Nanobody variants against the toxin ParE1/3/4

Target, toxin ParE1/3/4 from Enterobacterales (possibly a single domain of it): MGTFTLTDDAKEDLKEVKAYSLQHWNSAITRVYLQGMRNTMQIVADNDMGIDISAETWPGILCWPYERHSFFFVRVKGVIQVIGILHQSRLPKVLLKRRPA

Starting nanobody (VHH, 126 residues): QVQLQESGGGLVQAGGSLRLSCAASGRTSSIHHMGWYRQAPGKEREFVATISLDLRAYYADSVKGRFTISRDNAKNTVYLQMNSLKPEDTAVYYCAAVAFIYGSGGRPFLLARIYWGQGTQVTVSS

Predicted complex (target, then binder):
Amino acid sequence: MGTFTLTDDAKEDLKEVKAYSLQHWNSAITRVYLQGMRNTMQIVADNDMGIDISAETWPGILCWPYERHSFFFVRVKGVIQVIGILHQSRLPKVLLKRRPA
Amino acid sequence: QVQLQESGGGLVQAGGSLRLSCAASGRTSSIHHMGWYRQAPGKEREFVATISLDLRAYYADSVKGRFTISRDNAKNTVYLQMNSLKPEDTAVYYCAAVAFIYGSGGRPFLLARIYWGQGTQVTVSS
């Protein structure tokens, strides 16, 4: 049994995903998309899943795709903390500003 | 740039077994995970199982103990052995591959993409 949380930065990313989806589709499509993303985060949390991208960012960063986005997270003892959500057209270098000191 | 071809679906009585196969082609060197999802009519697609490049397997709770995922890295093929099938397992089963997207100049990206097969129907009669 895993849990997931979102950082403030990831919550803002999620708001941007929602806003873009509402602009280009409708509220019903957007609700299904966001629910699918949350369901995927839960699956990743429950199953110790993730692709290690430490070499391209910093130690401990994992990623997993959902549709046209990827979410980025760290894992500590069955909990994942999502630190970013990026559209696949965007480079993950924006995450470097989010590295803890 | 990854194509997936499923096979092995069909009609089976409850309690029976089926084995699904999925072969990947194209830029297969970038594949990190292969797995299976399923979608029943009127339902959202749900996770079934995935297996990593280093052969670590993960399962949805609803199939643990009944389904076994395996992978032949030399053939870029994933298998799903489905035993003790129930009517609730009736769905279209989709093969999935999670792969890195390569950037300009061959540099690996930090993003992964999921690729889907066309799906194969599994029907479990009561």

The site includes a target loop running from N47 to I51 and a strand carrying W64 and P65, with S70, F72, Q88 and P92 extending it. The nanobody meets this surface with all three CDR loops and framework residue F47. Numbering is sequential along each chain, with no antibody scheme applied. All structures and binding effects here are computed, and none is an experimental measurement. Each design is compared with the parent sequence, meaning the best one so far.

The first design is H33->M in CDR1, where histidine rests against target W64. The change is predicted to hurt binding. The variant has no reliable bound pose, but a flexible methionine may be a poor substitute for a flat ring beside tryptophan.

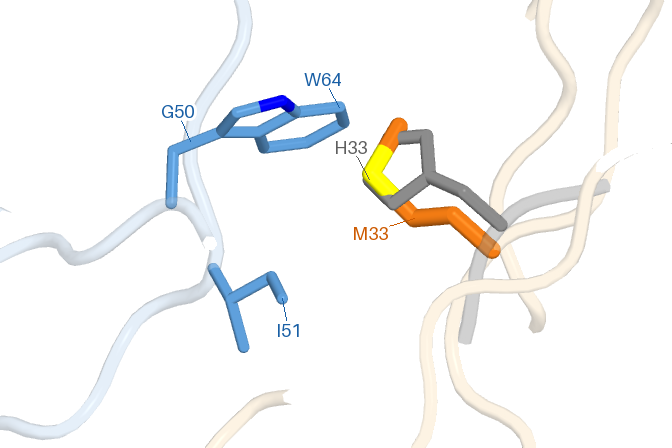
H33->M, with the old side chain in gray, the new one in orange, and target G50, I51 and W64 in blue. The close-ups each come from a single predicted structure, whose polar contacts are dashed; only those that persist from model to model count as bonds in the text.

I114->F replaces a CDR3 isoleucine that lies against target P65. In this variant, predicted recognition of the target is poorer. Its placement is uncertain, so crowding by the larger ring is only a possible explanation.

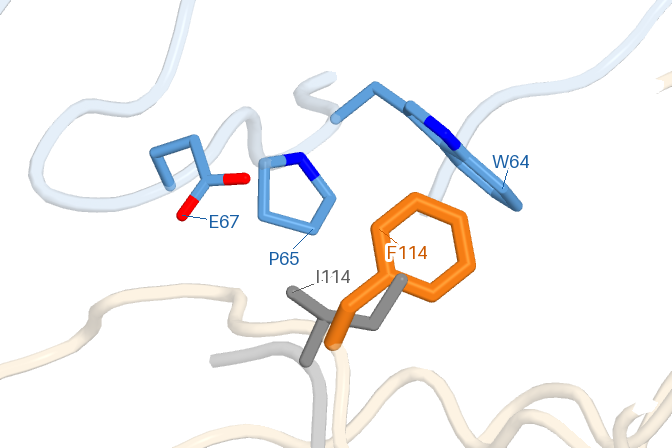
I114->F with target W64, P65 and E67.

L111->V shortens a CDR3 leucine that contacts target F72 and Q88. The predicted call is little effect on binding. Valine only grazes Q88, and binder L110 loses target P92, which suggests that these contacts bring little net benefit. The parent sequence stays as it is.

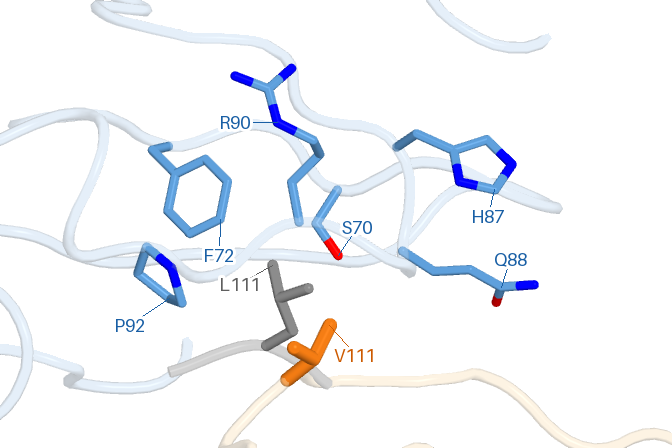
L111->V with target S70, F72, Q88 and P92.

R56->N removes a CDR2 arginine that just brushes target D48. The swap is modelled as neutral for binding. Asparagine makes no lasting contact, so the opposite charges probably contribute little. Elsewhere, binder R107 gains target L91, while binder L110 loses target E56 and P92.

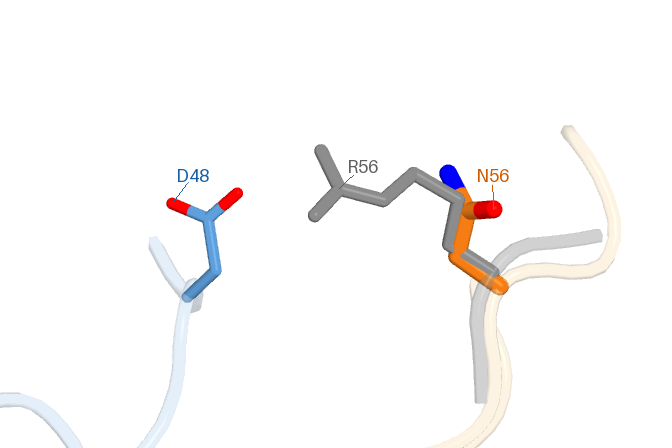
R56->N with target D48.

A112->K alters a CDR3 alanine that sits on target P65 and hydrogen bonds through its backbone to target S70. Predicted affinity turns out far lower. No dependable pose emerges, but a long, charged side chain plausibly cannot fit where the backbone comes so close to the target.

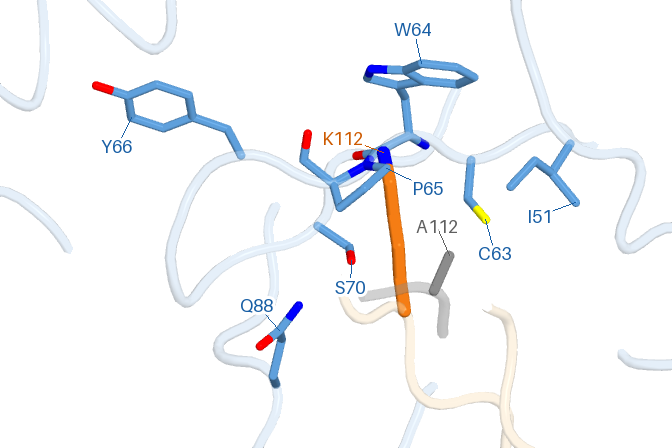
A112->K laid onto the parent's pose, with target I51, C63, W64, P65 and S70.

F109->W enlarges a CDR3 ring that has no consistent contact with the target. The change is predicted to be neutral for binding. Tryptophan reaches target L91 and P92, but this added packing brings no evident gain, and the swap is not kept.

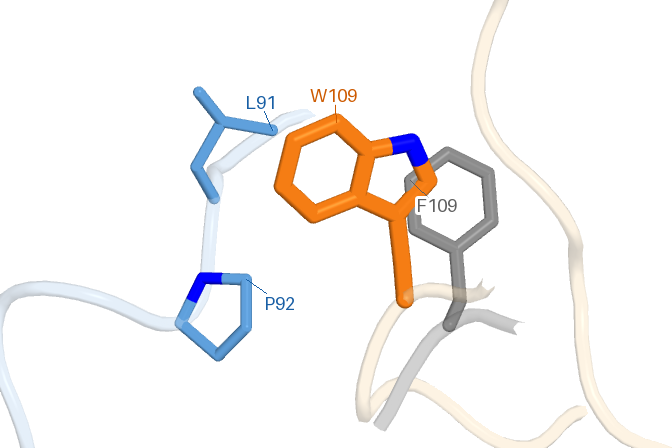
F109->W with target L91 and P92.

L110->H puts a polar ring in place of the CDR3 leucine touching target E56 and P92. Modelled recognition of the target remains intact. Histidine holds no stable contact, suggesting that the leucine's packing is dispensable. The parent is still the starting sequence.

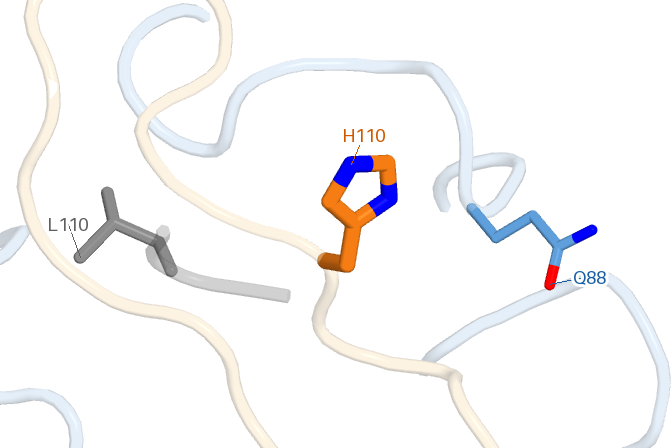
L110->H with target Q88, the old binder laid onto the new pose.

H33->Y exchanges the histidine against target W64 for a larger aromatic residue. The predicted call is greatly enhanced binding. Tyrosine keeps W64, adds target M49 and I51, and hydrogen bonds to the backbone of target G50. It likely bridges the target's strand and loop, with a ring suited to their hydrophobic side chains and a hydroxyl suited to the backbone. This design becomes the parent sequence.

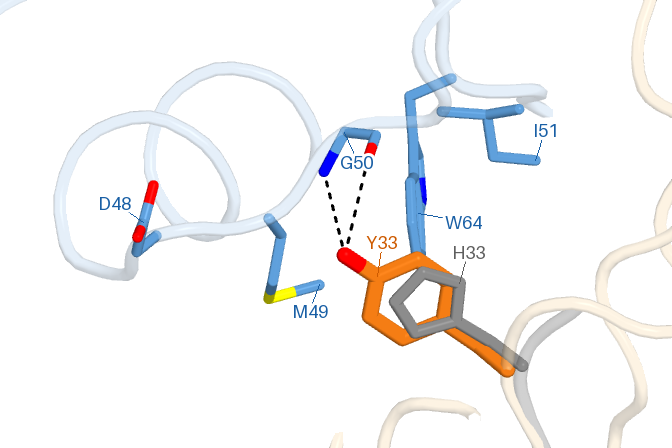
H33->Y with target M49, G50, I51 and W64.

F109->Y adds a hydroxyl to a ring that, in the new parent, touches target L91. The swap is computed to be neutral for binding. Tyrosine retains L91 and reaches target E56, while binder L111 loses target F72. The position seems to accept several aromatic residues, and phenylalanine stays.

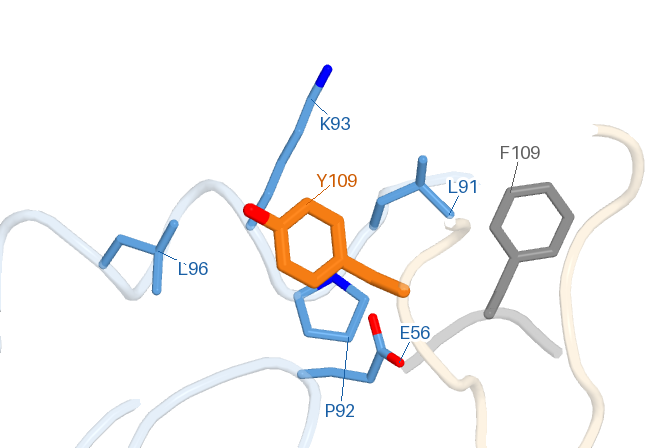
F109->Y with target E56, L91 and P92.

Y33->Q replaces the tyrosine that contacts target M49, I51 and W64 and bonds to the G50 backbone. Expected affinity turns out far lower. The variant cannot be placed reliably. Glutamine can form hydrogen bonds, but presumably lacks the reach and broad ring face that this spot favors.

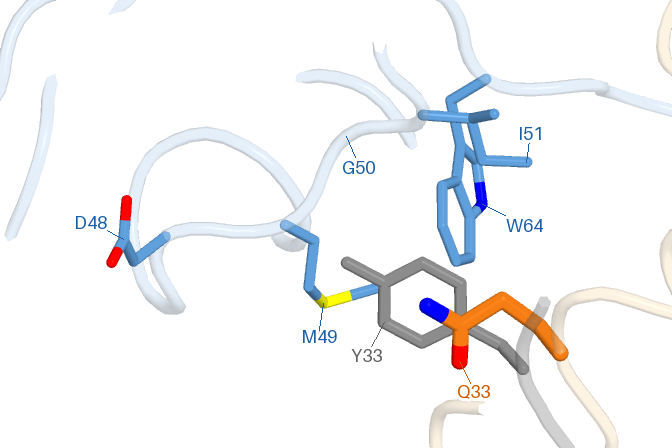
Y33->Q with target M49, G50, I51 and W64.

F100->P changes a CDR3 phenylalanine lying against target I51 and I53. The change is predicted to help binding. Proline keeps only I51, so the contacts do not explain the gain. Its restricted backbone may steady the loop in a useful shape. The swap joins Y33 in the parent sequence.

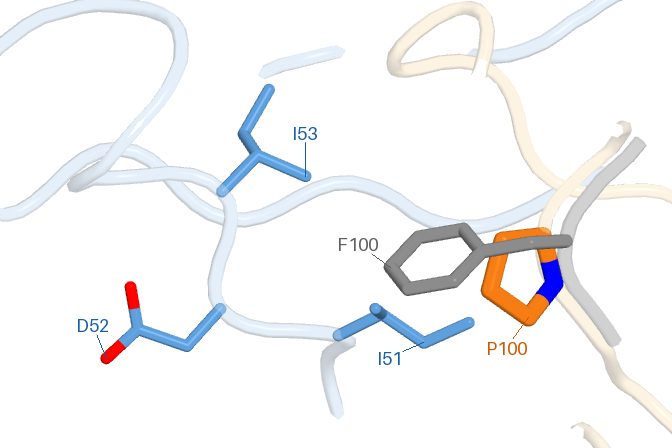
F100->P with target I51, D52 and I53.

A112->L adds hydrophobic bulk to the alanine that touches target P65 and bonds to target S70. In this variant, predicted recognition is poorer. Leucine contacts target I51, C63 and P65, but the backbone hydrogen bond disappears and binder L111 loses target F72. Together with the lysine result, this suggests that a small side chain lets the backbone sit close to the target.

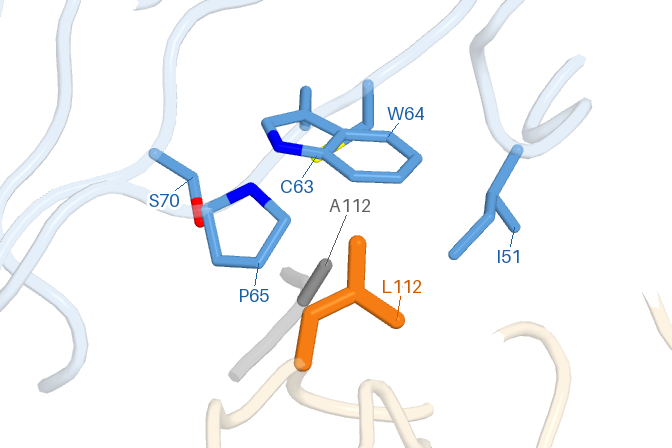
A112->L with target I51, C63, P65 and S70.

L110->F places an aromatic ring where leucine meets target E56 and P92. The predicted call is essentially unchanged binding. Phenylalanine keeps both partners and adds target I53, T57 and F72. Since neither adding nor removing contacts here matters much, this side chain probably carries little of the interface. Leucine is retained.

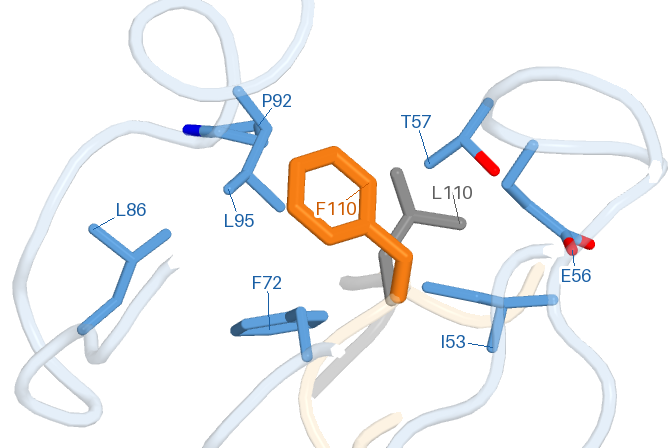
L110->F with target I53, E56, T57, F72 and P92.

V98->Y enlarges a CDR3 valine nestled among target I51, W64 and P65. The swap is modelled as strongly unfavorable for binding. Tyrosine still touches W64 and P65 but loses I51. A compact, branched side chain likely fits this junction in a way that a long ring cannot.

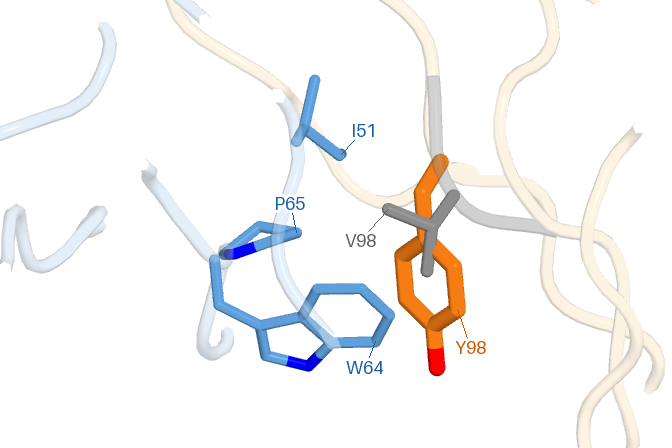
V98->Y with target I51, W64 and P65.

Y33->I puts an aliphatic residue in place of the tyrosine spanning target M49, G50, I51 and W64. Computed affinity turns out far lower. There is no trustworthy pose to inspect, but isoleucine has neither the ring nor the hydroxyl, so hydrophobicity alone appears insufficient.

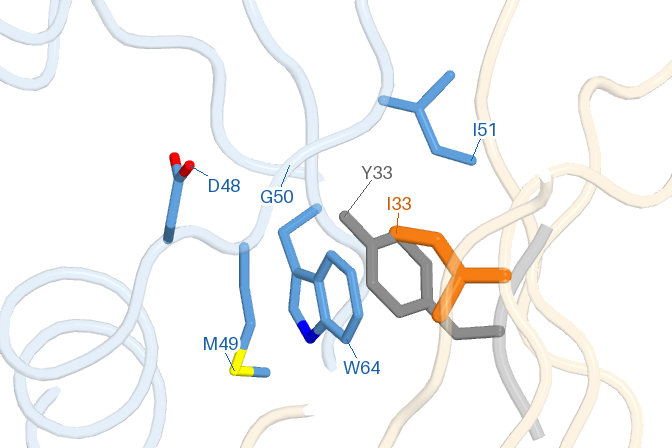
Y33->I with target M49, G50, I51 and W64.

L111->G removes a side chain that now contacts target F72, L86 and Q88. The change is predicted to help binding greatly. Glycine only skims target S70 and P92, while binder F109 gains target I53 and E56. Valine made little difference in the earlier parent, so the gain may require glycine's backbone freedom or the complete loss of bulk, either of which could let CDR3 settle differently. The swap is kept.

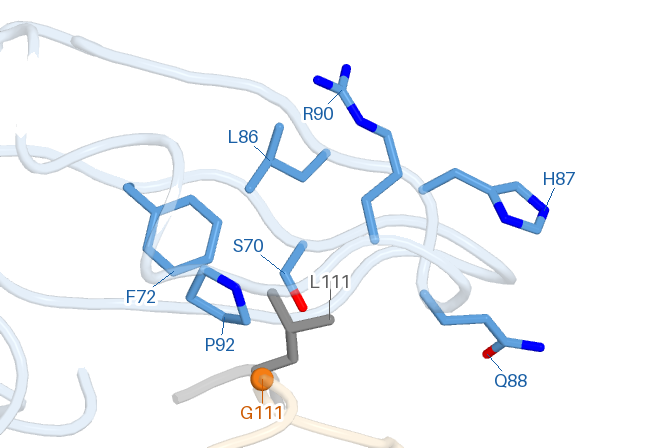
L111->G with target S70, F72, L86, Q88 and P92.

The best design overall is H33->Y + F100->P + L111->G. It has a confidently modelled interface and is predicted to bind far better than the start.

Final sequence: QVQLQESGGGLVQAGGSLRLSCAASGRTSSIHYMGWYRQAPGKEREFVATISLDLRAYYADSVKGRFTISRDNAKNTVYLQMNSLKPEDTAVYYCAAVAPIYGSGGRPFLGARIYWGQGTQVTVSS

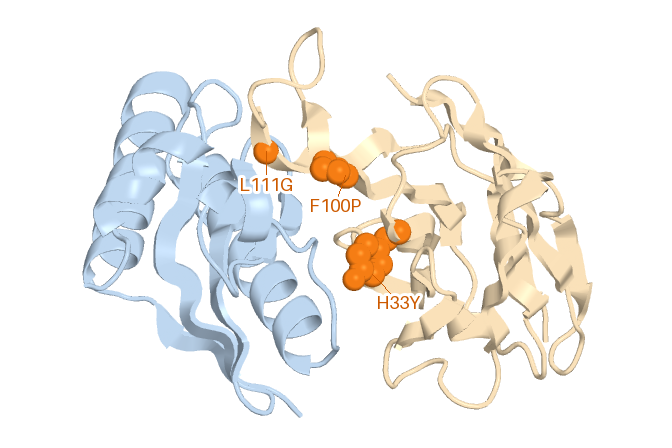
The whole final complex, with the target in pale blue, the binder in pale orange and the side chains that differ from the start as orange spheres.

The predictions favor a binder centered on the target's M49 to I51 loop and its W64 and P65 strand. Binder position 33 does best with tyrosine, which spans both and bonds to the target's G50 backbone. Around it, the preference is for compact aliphatic residues at binder V98 and I114, and for a small A112 whose backbone can reach target S70. Binder H32, F47, T50, Y58 and R113 also contact the target in the final model, though no design varies them.

Elsewhere in CDR3, the predictions favor proline at 100 and glycine at 111, probably for their effect on loop shape. Binder positions 56, 109 and 110 tolerate the swaps tried, and extra contacts alone do not signal better predicted binding. The choices to avoid are methionine, glutamine or isoleucine at 33, large rings at 98 or 114, and long side chains at 112, whether charged or hydrophobic.